# Reshaping a nanobody against a sugar ABC transporter ATP-binding protein

The target is a sugar ABC transporter ATP-binding protein, possibly just one domain of it, and the binder is a 117-residue nanobody. All structures and binding effects here are predictions rather than measurements, and they may be mistaken.

Target sequence: MSKSLKDLIASDIDLVFMQLEDFGEVHKIEGKSITIIIDNDTLVTMKNGNILGVAESDTLIFARTEDLEGEKAPGSALNVDGRECTVDSWAENLGITQIALHHTRMV

Starting nanobody: QVQLVESGGGLVQAGGSLRLSCAASGISISYFLMAWYRQDPGKQRALVARITTSGDTGYDDSVKGRFTISRDNAKNTVHLQMNSLKPEDTAVYYCNAFEIVNLQPYWGQGTQVTVSS

Computed backbone of the complex, before any changes:
């Protein structure tokens, strides 16, 4: 069965944003409070599936793309809750951004 | 094919208890964010309780202290223990499984909970 892209996008996007809020918690990303989902269990599955770019990642987050200040390339710094992290991957789908990170060594 | 099947709804007197169950097939819920939503006639579905893959829970304020969500990944089930029920808890309750990586929600068919005064 095929729905129009417009029908699918409108229905699915509203539900996904609602569920991001329902499952998410407020964290500081680059000093701004935004709602994100942290799902490190999915990250373990991605590593076991040999997904490129996440071998060293320790954190997987999801956020509304509009809450972020723009895409960052792998290797870029990202501050999460006051800690400096390094972006390992950055992907966007249907207004949700998925970011894999690793914590930069802390002293 | 992914299916979520709710059970345990019914008619109960105020002050009573019900335990809703959600049996999943076609997915392993260990990779899914799980929730119970309710729907009143003419309204959008509203979150009642949710539980993350790591077991962290969250509740709507109106049910805190009365309802408990739990997951049993080995049996592929999610439960909602509903205690101290009030007539205002009357609604259709839906099990939800959400795969955030693929932006894919799955819903059950719903189970009616009716609380008589």

Residues are numbered sequentially along each chain, not by an antibody scheme.

The nanobody starts out with L33 and A35 of CDR1, R50 of CDR2 and F98 of CDR3 gathered around the target's F23. Framework residues Y37 and L47 meet the target's D22, while CDR3 reaches across a largely hydrophobic patch that includes the target's V16, I37, F62 and I96. Each new design is compared with the working design, the best one so far.

## P105R

P105 in CDR3 rests against the target's L15. What does arginine do there?

By the score it is superior, and this becomes the working design. R105 keeps the L15 contact, adds the target's V16 and forms a salt bridge with its D12, although the binder's V101 loses the target's T42. Arginine probably suits this helix because its stem can pack while its tip pairs with the acid.

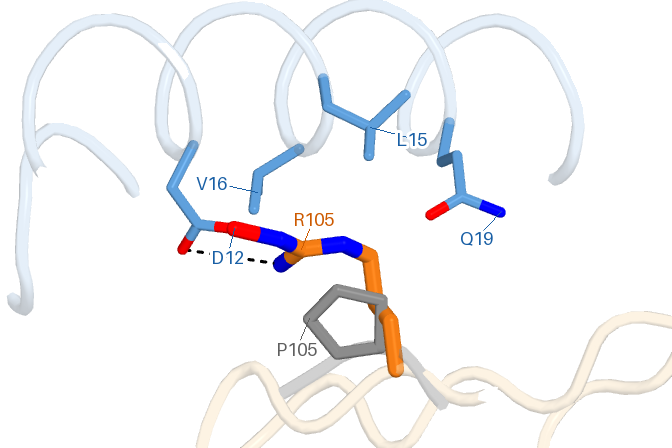
P105R near the target's D12, L15, V16 and Q19, with the old side chain gray, the new one orange and target residues blue. Here and below, any dashes link polar atoms that lie close in one sampled model; only those that persist from model to model count as bonds in the text.

## S54Y, F98M and L103F

S54 in CDR2 makes a backbone hydrogen bond to the target's D41. In CDR3, F98 lies on the target's Q19 and F23, and L103 on its V16, L94 and I96. How does replacing all three fare?

The design is far inferior by the score and is set aside. No reliable pose emerges, so the loss cannot be assigned to any one substitution.

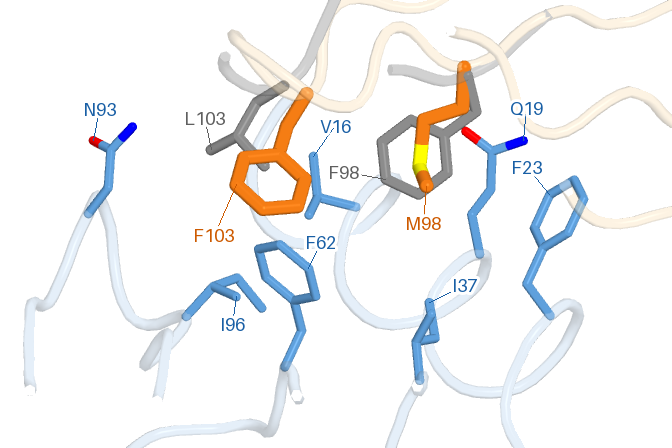
L103F and F98M, overlaid on the earlier pose, near the target's V16, Q19, F23 and I96.

## G58K

G58 in CDR2 has no lasting contact with the target. Does a lysine change anything?

The score rates it superior, and K58 stays. It hydrogen-bonds to the backbone of the target's E21, D22 and G24, and the binder's L33 picks up the target's I37. Exposed carbonyls at the end of a helix are likely good partners for a positive charge.

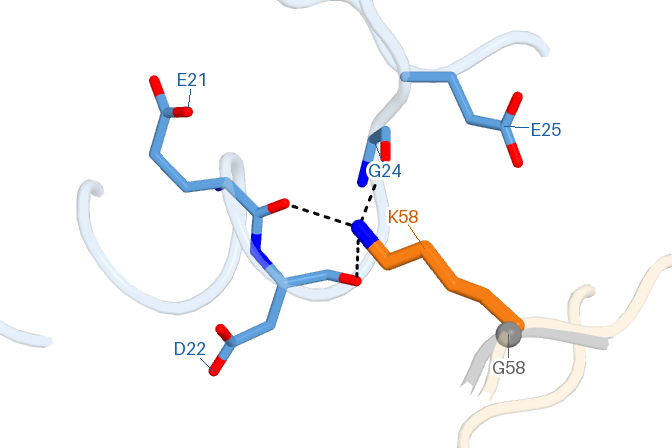
G58K beside the target's E21, D22, G24 and E25.

## L33W, V101S and L103F

L33 touches the target's F23 and I37. V101 now sits on the target's F62 with a backbone hydrogen bond to its N93, and L103 contacts its V16 and L94. What comes of two aromatics and a serine?

Together they are superior by the score, and all three are carried forward. W33 adds the target's I38, S101 retains only its F62, and F103 covers its N93, L94 and I96. The binder's E99 also ends up near the target's D39, a like charge. The larger rings may fill the hydrophobic surface better, but no substitution can be credited individually.

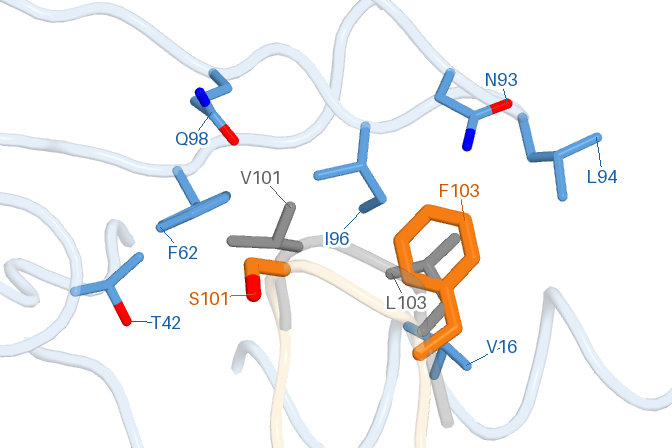
L103F and V101S with the target's V16, F62, N93, L94 and I96.

## F98M

F98 lies against the target's Q19 and F23. What happens with methionine as the only change?

This design is inferior by the score, so F98 remains. M98 touches the same residues, but neighboring contacts shift: S101 leaves the target's F62, and F103 trades the target's N93 for F62. A flexible chain may support the loop less well than a flat ring.

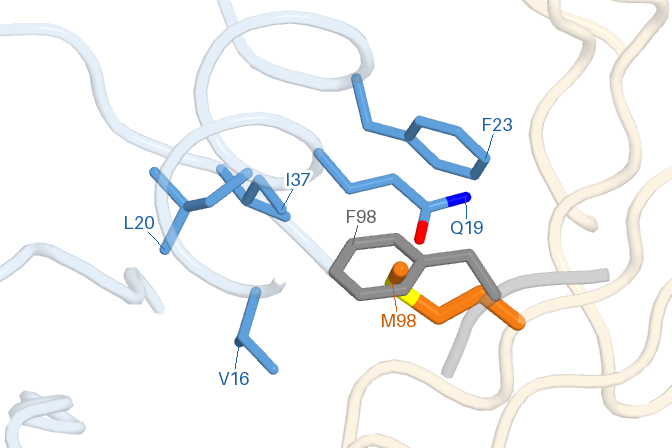
F98M among the target's V16, Q19, L20, F23 and I37.

## W33F and E99L

W33 contacts the target's F23, I37 and I38, while E99 in CDR3 sits close to its D39. How do a smaller ring and a neutral side chain compare?

The pair proves superior by the score and joins the working design. F33 packs against the target's F23, I37 and D39, L99 only grazes its D39 and T42, and the binder's I100 gains the target's I96. Relief of charge repulsion is a plausible reason, though the ring change may contribute too.

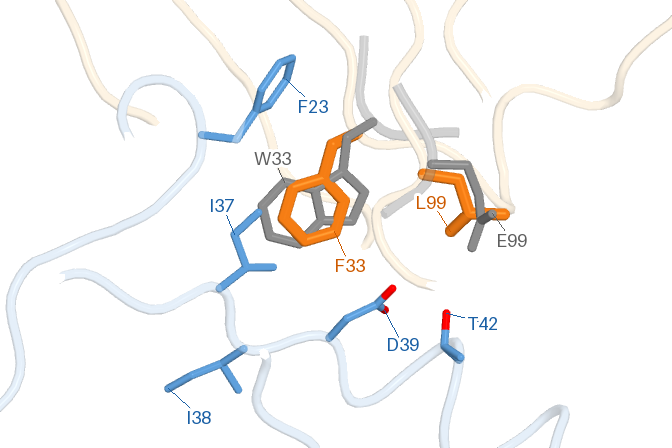
W33F and E99L near the target's F23, I37, I38, D39 and T42.

## F33G and F98P

Both phenylalanines touch the target's F23, with F33 also on its I37 and D39, and F98 on its Q19. Where do glycine and proline take the design?

They leave it far inferior by the score, without a dependable pose, and are dropped. Removing both rings probably strips away much of the packing, and proline may also distort CDR3.

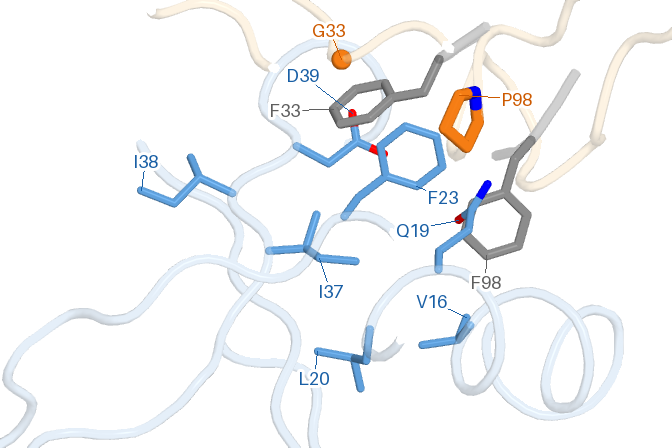
F98P and F33G around the target's Q19, F23, I37 and D39.

## I100Y

I100 in CDR3 nestles against the target's I37, F62 and I96. What is the effect of tyrosine?

The score puts this design far below the working one, so I100 stays. The prediction gives no trustworthy pose. A long ring with a polar tip may simply not fit this hydrophobic hollow.

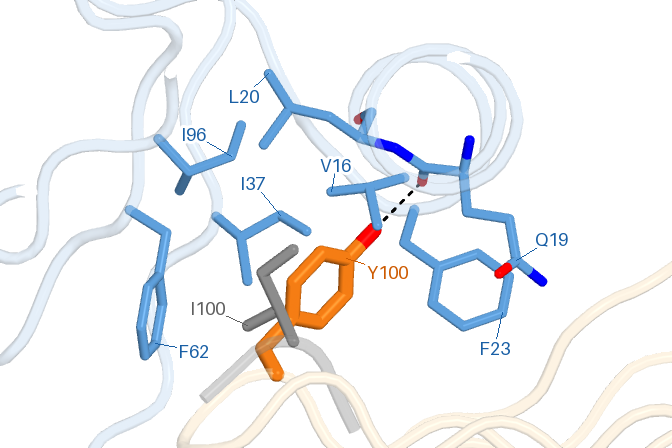
I100Y with the target's F23, I37, F62 and I96.

## S101N

S101 touches the target's F62. Does asparagine make a difference?

It is inferior by the score, and serine is kept. N101 reaches the target's T42 as well as F62, so the contacts do not explain the loss.

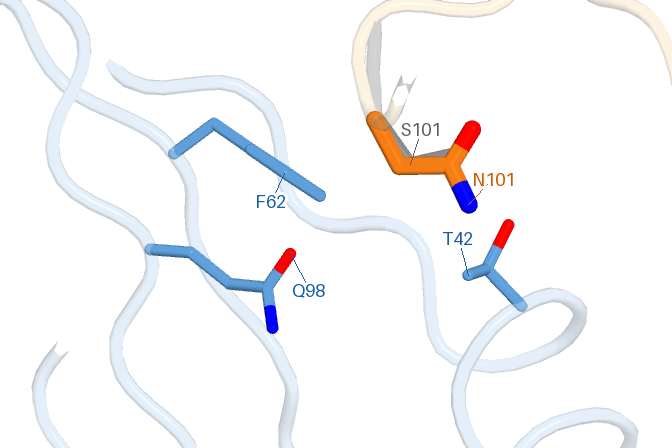
S101N beside the target's T42, F62 and Q98.

## F33D, F98L and R105L

F33 and F98 flank the target's F23, and R105 pairs with its D12 while lying along its L15 and V16. What follows from aspartate and two leucines?

The result is far inferior by the score and is discarded. No pose is predicted with confidence. Two lost rings, a lost salt bridge and a new acid near the target's D39 could each play a part.

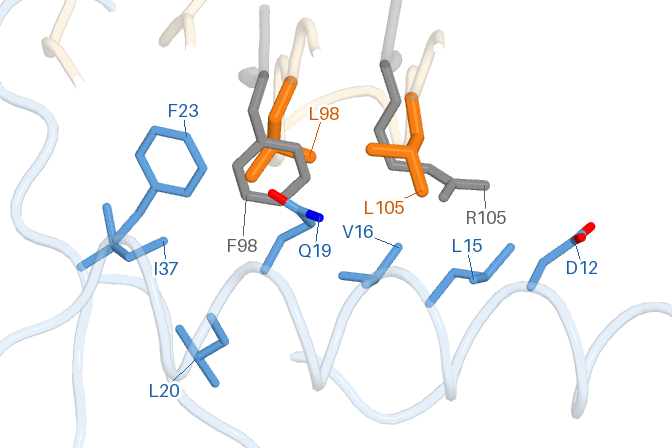
R105L and F98L near the target's D12, L15, V16, Q19 and F23.

## T53S

T53 in CDR2 packs against the target's D41 and hydrogen-bonds to it. How does serine compare?

The two are about level by the score, and the working design keeps T53. S53 makes the same contacts, suggesting that threonine's methyl group adds little.

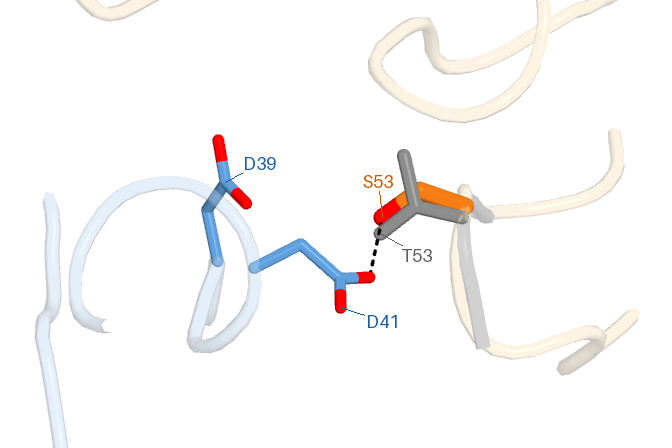
T53S next to the target's D39 and D41.

## R50E

R50 lies on the target's F23, hydrogen-bonds to that residue's backbone and forms a salt bridge with the target's E25. What does reversing the charge do?

By the score the design is far inferior, and R50 is retained. The pose becomes uncertain. Glutamate would probably repel E25, and it cannot donate arginine's hydrogen bond.

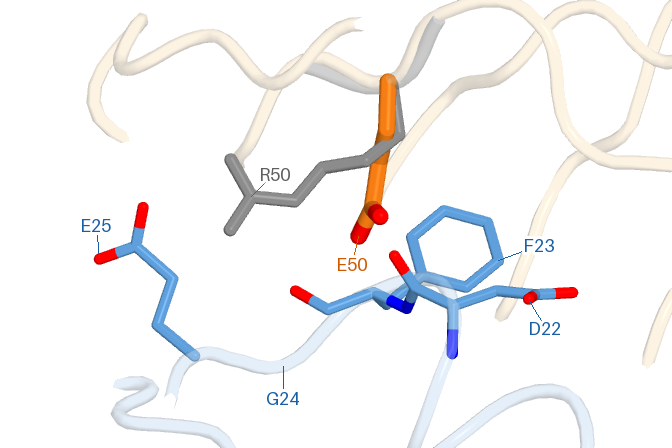
R50E, overlaid on the earlier pose, with the target's D22, F23, G24 and E25.

## M34R

M34 in CDR1 only brushes the target's F23. Does arginine matter here?

It does: the design is far inferior by the score, and M34 stays. R34 is just as marginal a contact, but T53 loses its hydrogen bond to the target's D41, Y37 and K58 lose contacts with its D22, and the binder's D56 nears the target's E25. This position usually points into a nanobody's core, so a buried charge may disturb the surrounding loops.

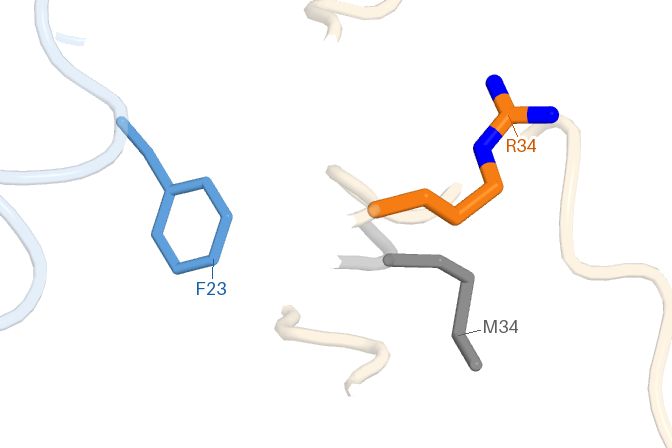
M34R and the target's F23.

## L99F

L99 makes glancing contact with the target's D39 and T42. What does phenylalanine bring?

The score finds it inferior, so leucine remains. F99 packs against the target's T42, and the contacts offer no clear reason for the drop.

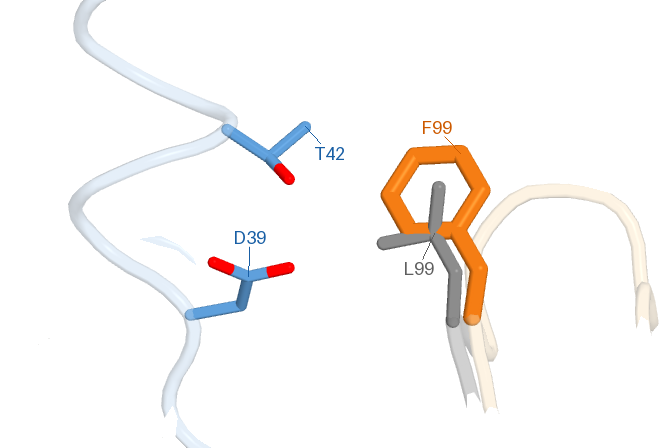
L99F near the target's D39 and T42.

## F98I

F98 still rests on the target's Q19 and F23. How does a branched side chain fare?

Isoleucine is far inferior by the score and is not adopted. I98 keeps both partners, but I100 loses the target's I96, S101 its F62, and F103 its N93. As with methionine, the loop's contacts change, which suggests that the ring helps position CDR3.

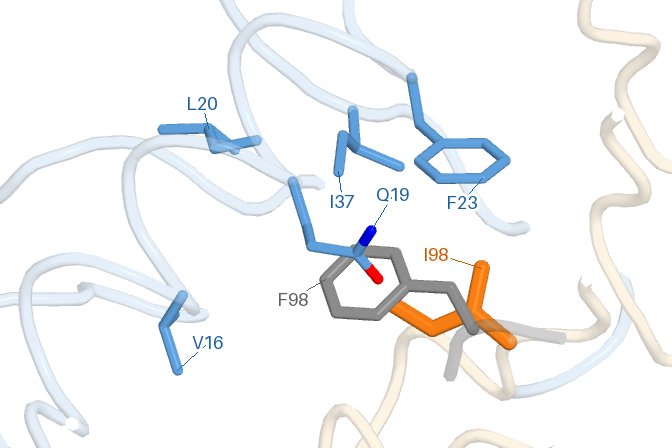
F98I among the target's V16, Q19, L20, F23 and I37.

## R50K and S101D

R50 engages the target's F23 and E25, and S101 touches its F62. What happens with lysine and aspartate in their places?

This design comes out far inferior by the score, with no convincing pose, and neither substitution is kept. Lysine preserves the charge but lacks arginine's flat, hydrogen-bonding head, while aspartate puts a charge beside a hydrophobic ring. Either or both could be responsible.

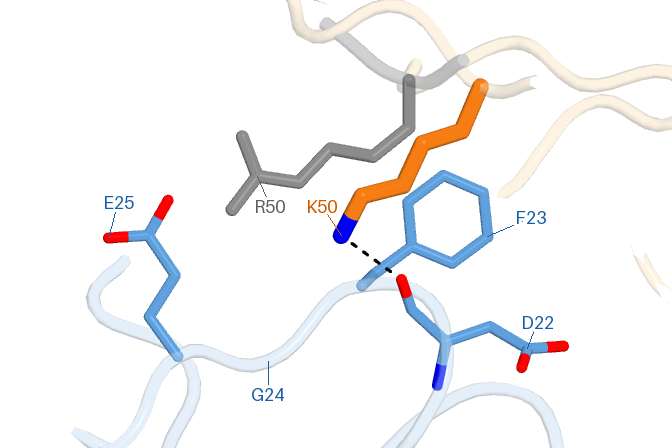
R50K with the target's D22, F23, G24 and E25.

## The final design

The best design overall is the one reached with W33F and E99L. Relative to the start it carries L33F, G58K, E99L, V101S, L103F and P105R. It is far superior by the score, and its interface is predicted with confidence.

Final nanobody: QVQLVESGGGLVQAGGSLRLSCAASGISISYFFMAWYRQDPGKQRALVARITTSGDTKYDDSVKGRFTISRDNAKNTVHLQMNSLKPEDTAVYYCNAFLISNFQRYWGQGTQVTVSS

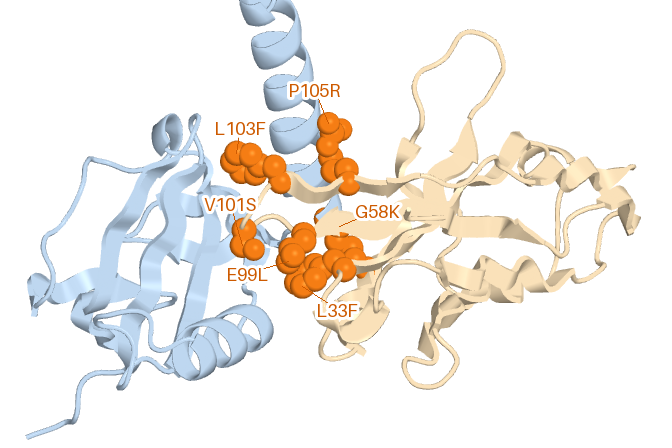
The final complex, with the target pale blue, the binder pale orange and side chains that differ from the start as orange spheres.

## What this target wants

The predictions favor a hydrophobic center built around the target's F23 and I37. Binder position 98 prefers phenylalanine to methionine or isoleucine, and position 100 prefers isoleucine to tyrosine. Aromatic rings at 33 and 103 also feature in the best design, though each arrived alongside other substitutions.

Around that center, the predictions favor positive charge facing an acidic rim: R105 for the target's D12, R50 for its E25, and K58 for the backbone at the end of its helix. A small hydroxyl side chain at binder position 53 serves the target's D41. The framework's Y37 and CDR3's N96 add hydrogen bonds to the target's Q19, but neither was varied.

The changes to avoid, on these predictions, are an acid at binder position 50, arginine at the probably buried 34, and removal of the ring at 98. Extra bulk is no sure gain either: leucine is favored over phenylalanine at 99, and serine over asparagine at 101, even though the larger residues make more contact with the target.